A tryptophan at the end of a helix was the most distinctive residue of the site examined here, on an OmpR/PhoB-type domain-containing protein from an unclassified member of the Chloroflexota.

Target sequence: MSGAAPPGPPSVNESDMIRAGDLLIDRERYLVTVHGRPVRLTFMEFNALWYIVEQSGRVVTYDALAQALWGKPVPHARRRLAVIISRIRSKLGEAADIIDTVTRVGYRLAPLLAD

Starting minibinder, 73 residues: DFRRAYAREIRRAARRIPGLTPAQLRRLERAALRATSLDDLFIRIMDASSEFGNNELAQRILRFTNDFIDENQ

A model of the two together, with the target as the first chain:
């Protein structure tokens, strides 16, 4: 797809789709697949995953992720975010390692998958 | 008692939240009354609201819930 993308997110590509190893994320359809198998995420889980992958390996701090998901930083964001990330990892199965935890800082796309 | 306080506050706020049905409100109230901590409250409300089939509504509910938790920490 080579058409113009809407402005907004920092982009690693010009489409609403990102591939990270065996993971394919379709922003337009809110769809995630692993080796072509659909993975059902809630809206909050999808938005968290998308935001992390979209940053292409840059560390997303707890505050930045809370800002992206809820519009502001919140107390104890780390604990609430950990639940969300844990649920994503469980649903991704063999692709769980695509989300890397940077201890006490936040999350990022696993370094070998980043640009 | 944060459980009952949340139930009262979300009921009051419901008048200003487009699309929140009385059944959904009752479900949020029941979820809140079962919470064991403020962190558990967030999780239970997130789970209940994610089933409403309306992502914008769920986000509004979670913003309200985060604000409530901030005020009751």
């Amino acid at each position: 797809m080579s058409g113009a993308a809407p402005p907004g997110p920092p982009s690693v590509n010009e489409s609403d789709m990102i591939r990270a190893g065996d993971l394919l994320i379709d922003r337009e359809r809110y769809l995630v697949t692993v080796h072509g198998r659909p993975v059902r995420l809630t809206f909050m889980e999808f938005n968290a995953l998308w935001y992390i992958v979209e940053q292409s390996g840059r560390v997303v701090t707890y505050d930045a992720l809370a800002q992206a998901l809820w519009g502001k930083p919140v107390p104890h964001a780390r604990r609430r975010l950990a639940v969300i990330i844990s649920r994503i990892r469980s649903k991704l199965g063999e692709a769980a390692d695509i989300i890397d935890t940077v201890t006490r800082v936040g999350y990022r796309l696993a370094p070998l998958l980043a640009d | 008692d944060f459980r009952r306080a949340y139930a009262r506050e979300i009921r009051r706020a419901a008048r200003r939240i487009p699309g929140l049905t009385p059944a959904q409100l009752r479900r949020l109230e029941r979820a809140a009354l079962r919470a064991t901590s403020l962190d558990d409250l967030f999780i239970r409300i997130m789970d209940a609201s994610s089933e409403f089939g309306n992502n914008e509504l769920a986000q509004r509910i979670l913003r309200f819930t985060n604000d409530f938790i901030d005020e009751n920490q």

All structures and binding outcomes were computational estimates, and none was measured. Each mutant was compared with its parent, the best design up to that point. The first parent was the starting design, which had no reliably modelled position on the target.

## Mutant 1: L62I

Under L62I, predicted binding was worse. The swap moved a side-chain branch closer to the backbone in binder helix 4. Neither design docked convincingly, so no contacts explained the difference, and Leu62 stayed.

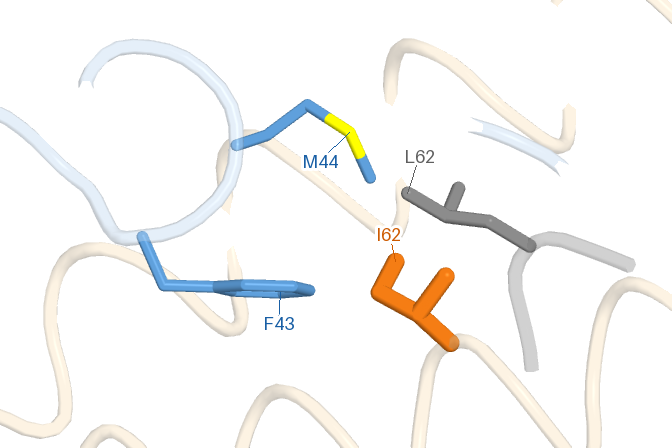
L62I near target Phe43 and Met44, with the old side chain gray, the new one orange and target residues blue. Dashes in these pictures mark polar contacts in a single prediction; the discussion ignores those that don't recur across predictions.

## Mutant 2: D39E and Q73S

Together, D39E and Q73S had an unfavorable predicted effect on binding. One lengthened an acid in binder helix 3, and the other shortened the polar terminal residue. The placement remained uncertain, and both were dropped.

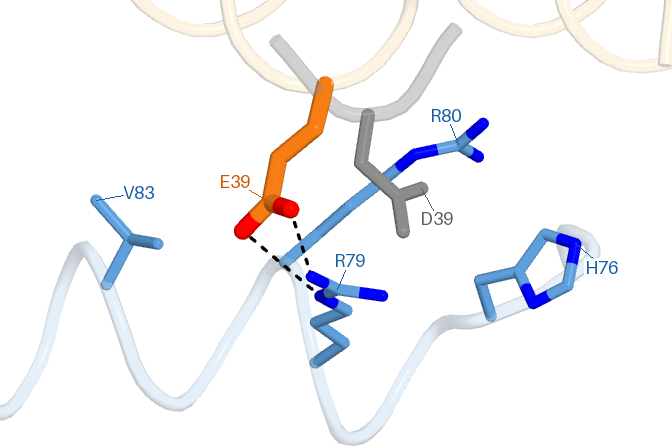
D39E with target His76, Arg79, Arg80 and Val83.

## Mutant 3: F42Y

The F42Y mutant probably bound less strongly, according to the prediction. It added a hydroxyl to an aromatic ring in binder helix 3, but no dependable complex emerged to show why this mattered. Phe42 was retained.

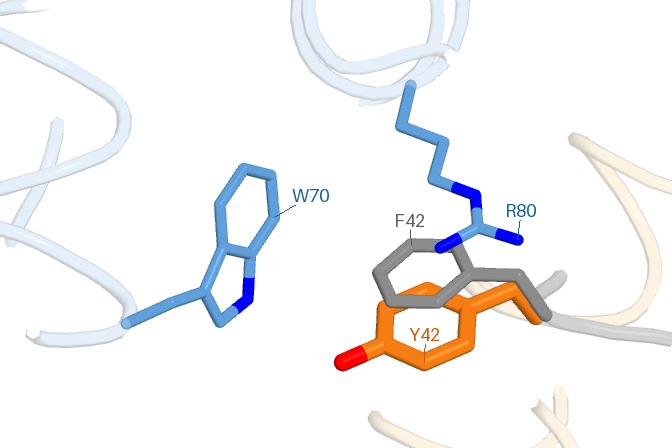
F42Y beside target Trp70 and Arg80.

## Mutant 4: N66M

Judged against the parent, N66M diminished modelled binding. Exchanging a short amide in binder helix 4 for a flexible, nonpolar chain left the docking unresolved, and the starting design remained the parent.

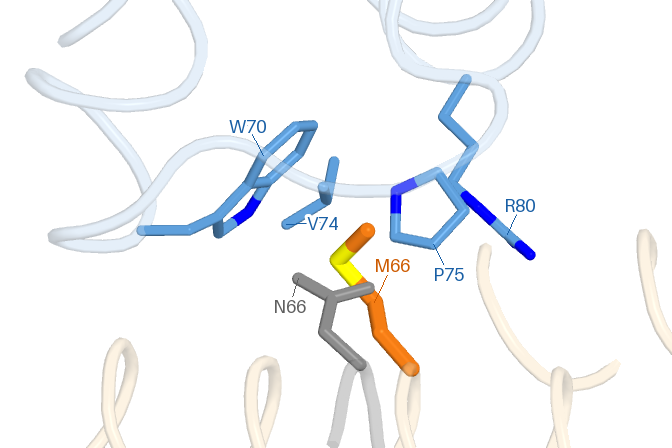
N66M among target Trp70, Val74, Pro75 and Arg80.

## Mutant 5: I43T and N55Q

On this prediction, I43T with N55Q made binding stronger, and the binder gained a defined position. Its Gln55, in helix 4, hydrogen-bonded to target Tyr30 and lay against target Phe43, while its Thr43, in helix 3, only grazed target Val83 and Arg87. The longer amide may have supplied the reach needed for the tyrosine, although neither swap was tested alone. Both were carried forward.

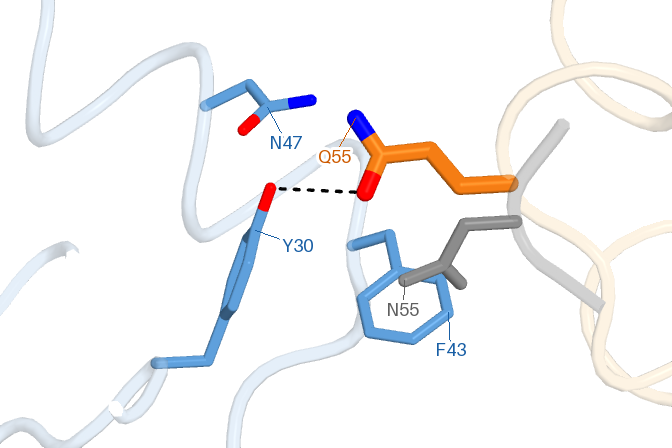
N55Q with target Tyr30, Phe43 and Asn47.

## Mutant 6: S50E

Under S50E, computed binding was better. Ser50, in binder helix 3, had made no consistent contact. Glu50 rested against target Thr42 and hydrogen-bonded to the backbone of target Phe43 and Met44. These residues began a helix, where backbone NH groups typically lack partners, so a carboxylate long enough to reach them plausibly served as a cap. This mutant became the parent.

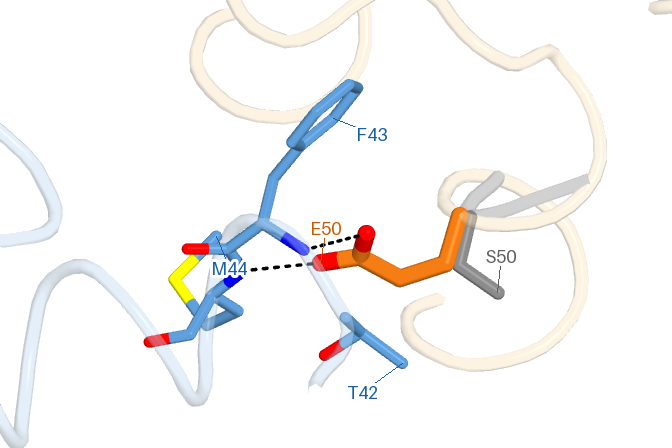
S50E next to target Thr42, Phe43 and Met44.

## Mutant 7: N54V and Q73Y

The predicted effect of N54V with Q73Y was unfavorable. Binder loop residue 54 merely brushed target Phe43, whether as asparagine or valine. At the binder's terminus, Gln73 had lightly touched target His76 and Arg80, whereas Tyr73 found no lasting partner. These marginal contacts did little to explain the decline, and neither swap was kept.

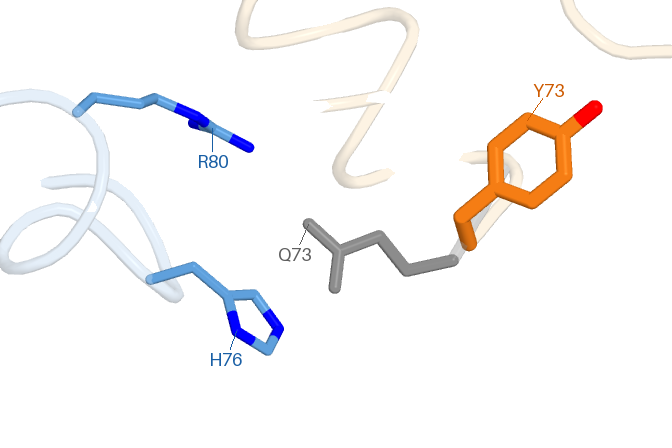
Q73Y with target His76 and Arg80.

## Mutant 8: E50I and R63Q

The mutant carrying E50I and R63Q probably bound far less strongly, and the model could no longer place it reliably. Isoleucine could not reproduce the bonds from binder Glu50 to the backbone of target Phe43 and Met44. In binder helix 4, the shorter glutamine replaced an arginine that had bonded to the backbone of target Trp70. Either change could have been responsible, and the parent was unchanged.

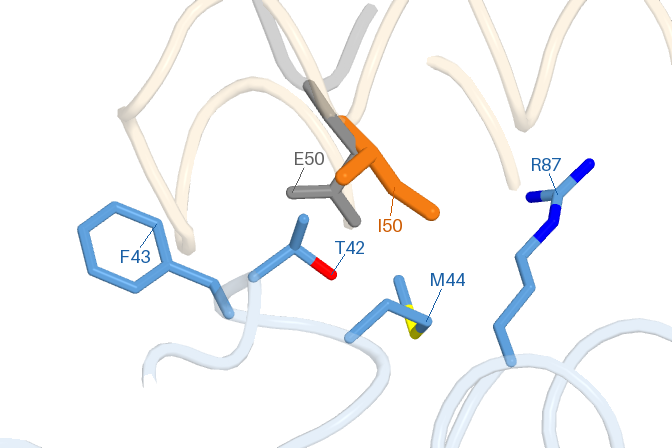
E50I with target Thr42, Phe43, Met44 and Arg87.

## Mutant 9: F42Q and Q59L

Relative to the parent, F42Q with Q59L greatly diminished predicted binding and left no trustworthy complex. Binder Phe42 had lain against target Trp70 and Arg80, a setting suited to an aromatic ring. Gln59, in binder helix 4, had hydrogen-bonded to the backbone of target Leu69. The ring and the bond were removed together, so their contributions could not be separated, and the pair was discarded.

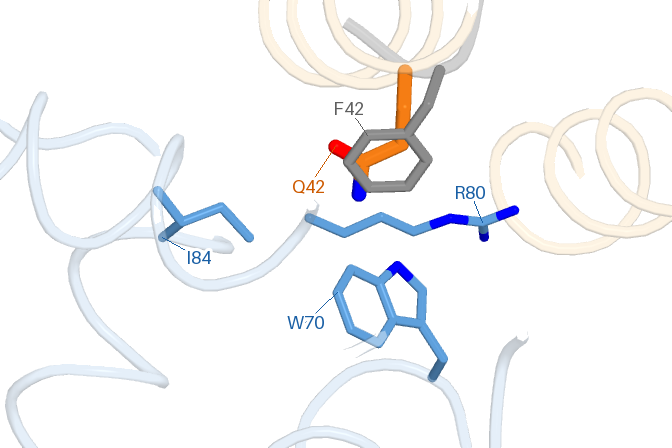
F42Q near target Trp70, Arg80 and Ile84.

## Mutant 10: N66H

On this prediction, N66H weakened binding. Binder Asn66 had contacted target Val74 and hydrogen-bonded to target Arg80. His66 kept the Val74 contact and added one with target Trp70, but lacked the bond to Arg80. In this parent, the extra packing apparently did not repay the lost bond, and Asn66 stayed.

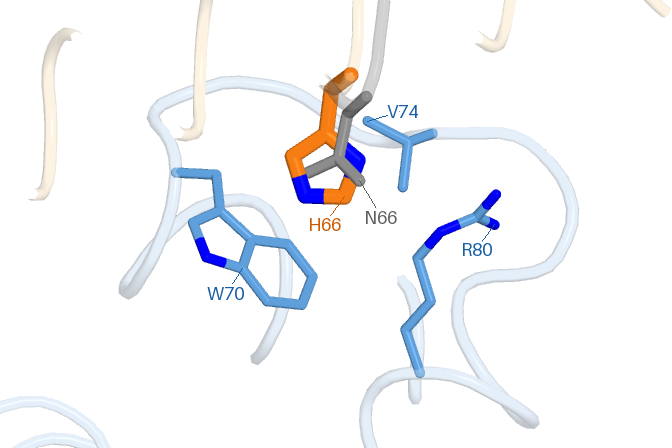
N66H with target Trp70, Val74 and Arg80.

## Mutant 11: Q55N and N66T

Under Q55N and N66T, modelled binding was much worse, with no well-defined docking. In the parent, Gln55 had hydrogen-bonded to target Tyr30 and Asn47 while leaning on Tyr30 and Phe43, and Asn66 had bonded to target Arg80. Both replacements had less reach and may have fallen short of those partners. The result was consistent with a role for Gln55 but did not isolate it, and both swaps were dropped.

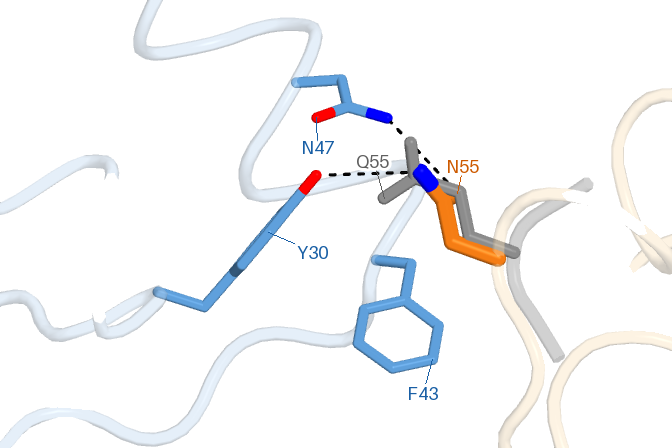
Q55N beside target Tyr30, Phe43 and Asn47.

## Mutant 12: N66D

The computed effect of N66D was strongly unfavorable, and the binder's position again became uncertain. An acid might have been expected to suit target Arg80, the partner of binder Asn66, so the contacts offered no direct explanation. Possibly the charge was poorly tolerated beside target Val74 and the binder's own Asp67 and Asp70. The swap was not adopted.

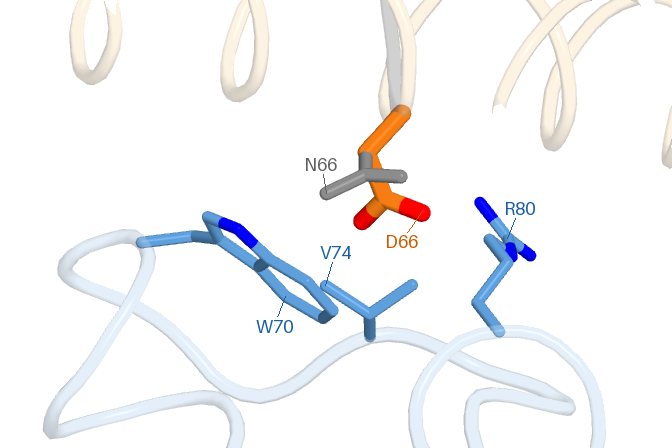
N66D, with the mutant laid onto the parent's pose, near target Trp70, Val74 and Arg80.

## Mutant 13: F42E and M46L

With F42E and M46L, the binder probably bound far less strongly, and no credible arrangement was predicted. Both swaps lay in binder helix 3. One put a charge in place of the ring that had met target Trp70 and Arg80, and the other put a branched chain in place of the methionine that had met target Ile84. Disrupted nonpolar packing was a likely cause, though not attributable to either swap alone. The parent was retained.

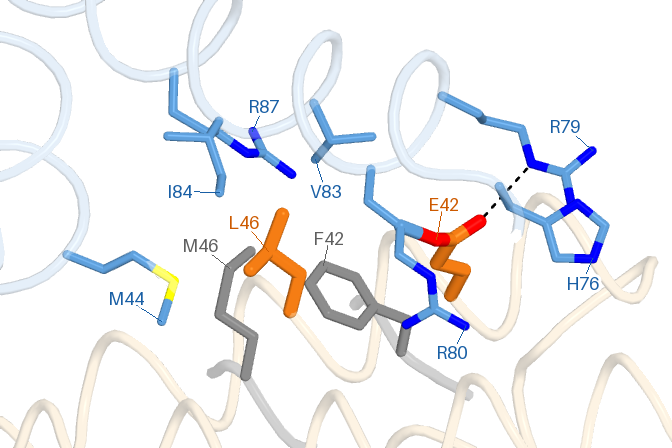
F42E and M46L with target Met44, His76, Arg79, Arg80, Val83, Ile84 and Arg87.

## Mutant 14: Q59L and N66H

Judged against the parent, Q59L with N66H improved predicted binding. Binder residue 59 gave up its bond to the backbone of target Leu69 and, as leucine, settled against target Trp70. Binder His66 contacted target Trp70, Val74 and Arg80, and this time also hydrogen-bonded to Arg80. Elsewhere, binder Glu50 lost its bond to the backbone of target Phe43.

Because N66H alone had fared worse in the same parent, Leu59 made the difference when His66 was present. Its nonpolar contact with the tryptophan may have seated helix 4 so that the histidine could engage the arginine. Both swaps were carried forward.

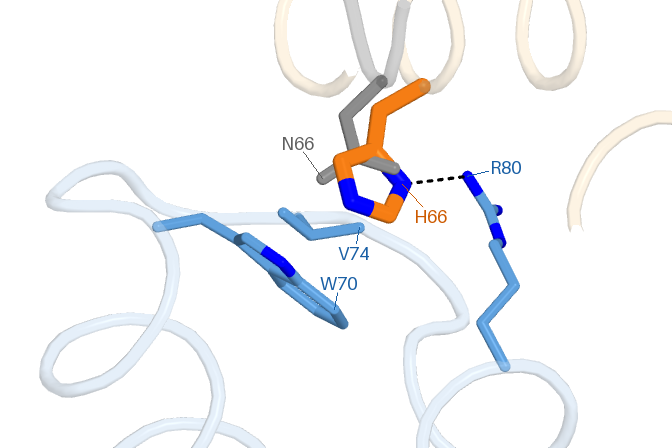
N66H among target Trp70, Val74 and Arg80.

## Mutant 15: F42W and D70E

On this prediction, F42W with D70E made binding much weaker, and the binder docked differently. Its Phe42 had contacted target Trp70 and Arg80, whereas Trp42 lay against target Tyr30, Thr42 and Phe43. In binder helix 4, the salt bridge from Asp70 to target Arg80 was lost, and Glu70 only skimmed target Phe43. One or both larger side chains may have fitted the original arrangement poorly, and neither was kept.

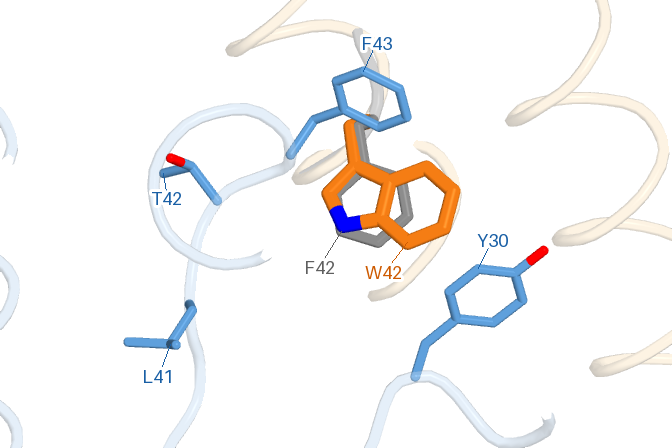
F42W, with the old binder laid onto the new pose, near target Tyr30, Leu41, Thr42 and Phe43.

## Mutant 16: R63H

Under R63H, predicted binding was much worse. Like Arg63, the binder's His63 hydrogen-bonded to the backbone of target Trp70 and rested against target Lys72, so the contacts did not account for the drop. Arginine's length or positive charge may have served the backbone carbonyl at this helix end better. Arg63 stayed.

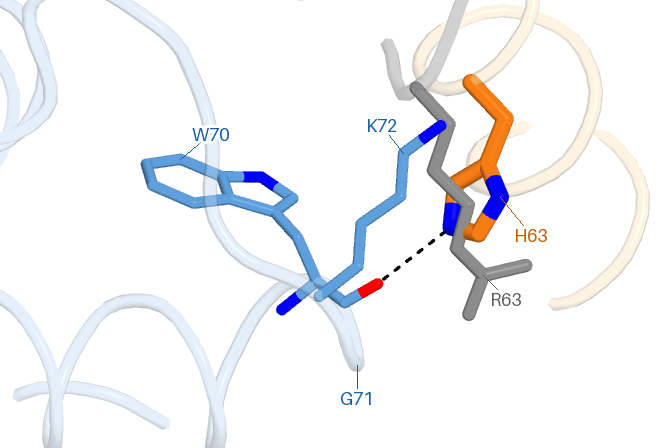
R63H with target Trp70, Gly71 and Lys72.

## Mutant 17: A58I

The modelled effect of A58I on binding was favorable. Ala58, in binder helix 4, had no persistent contact, whereas Ile58 reached the ring of target Phe43. Binder Glu50 also regained its bond to the Phe43 backbone, and binder Leu62 came against target Met44. The larger nonpolar side chain appeared to fill a gap and settle its neighbors. This mutant became the parent.

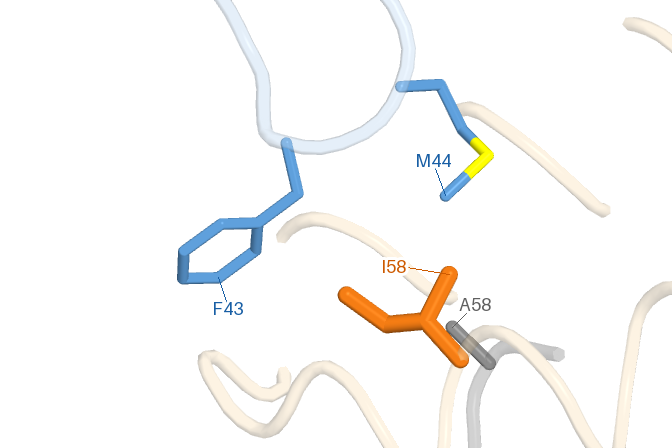
A58I beside target Phe43 and Met44.

## Mutant 18: R63D

The R63D mutant probably bound far less strongly, and its predicted placement was unreliable. Aspartate could not donate the hydrogen bond that binder Arg63 had made to the backbone of target Trp70, and nearby target Lys72 evidently offered no adequate compensation. As with histidine, a shorter side chain without a firm positive charge seemed ill suited here. The swap was dropped.

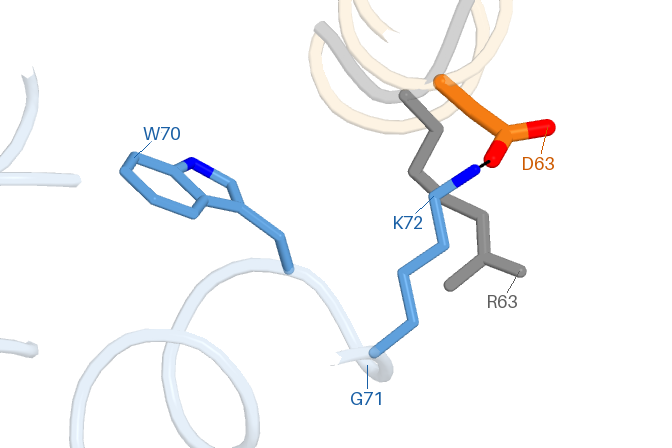
R63D near target Trp70, Gly71 and Lys72.

## The final design and the target's preferences

The best design was mutant 17, which carried I43T, S50E, N55Q, A58I, Q59L and N66H. It had a confidently modelled interface and was predicted to bind far better than the starting design.

Final sequence: DFRRAYAREIRRAARRIPGLTPAQLRRLERAALRATSLDDLFTRIMDASEEFGNQELILRILRFTHDFIDENQ

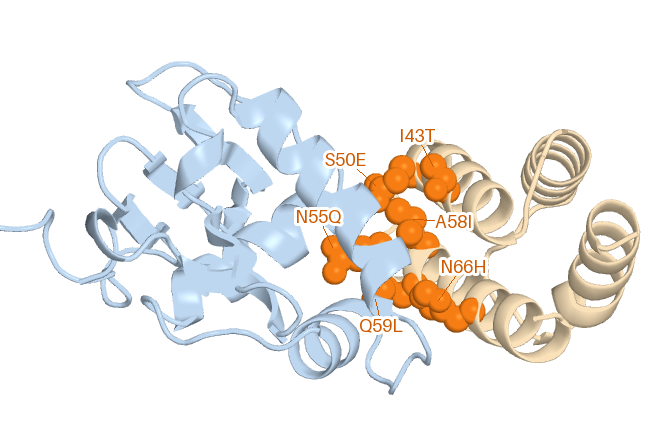
The whole final complex, with the target pale blue, the binder pale orange and side chains that differ from the start as orange spheres.

The predictions favored a nonpolar core built from binder helices 3 and 4. Binder Phe42 and Leu59 covered target Trp70, Ile58 covered target Phe43, and Met46, Leu59 and Leu62 met target Met44, with Met46 also reaching Ile84.

Around this core, they favored polar side chains of suitable reach: Glu50 for the backbone of target Phe43 and Met44, Gln55 for target Tyr30 and Asn47, and Arg63 for the backbone of target Trp70. Binder His66, which engaged target Arg80, was favored only alongside Leu59. At the rim, binder Asp39, Asp47, Asp67 and Asp70 formed salt bridges with target Arg79, Arg87, Lys72 and Arg80, respectively, although none was tested alone.

Despite these basic target residues, the predictions disfavored aspartate at binder positions 63 and 66, as well as histidine at 63. Every mutant that replaced Phe42, or removed Glu50 or Gln55, also fared worse, though most carried a second swap. The models thus favored keeping that ring and those polar anchors while filling the nonpolar gaps beside target Phe43 and Trp70.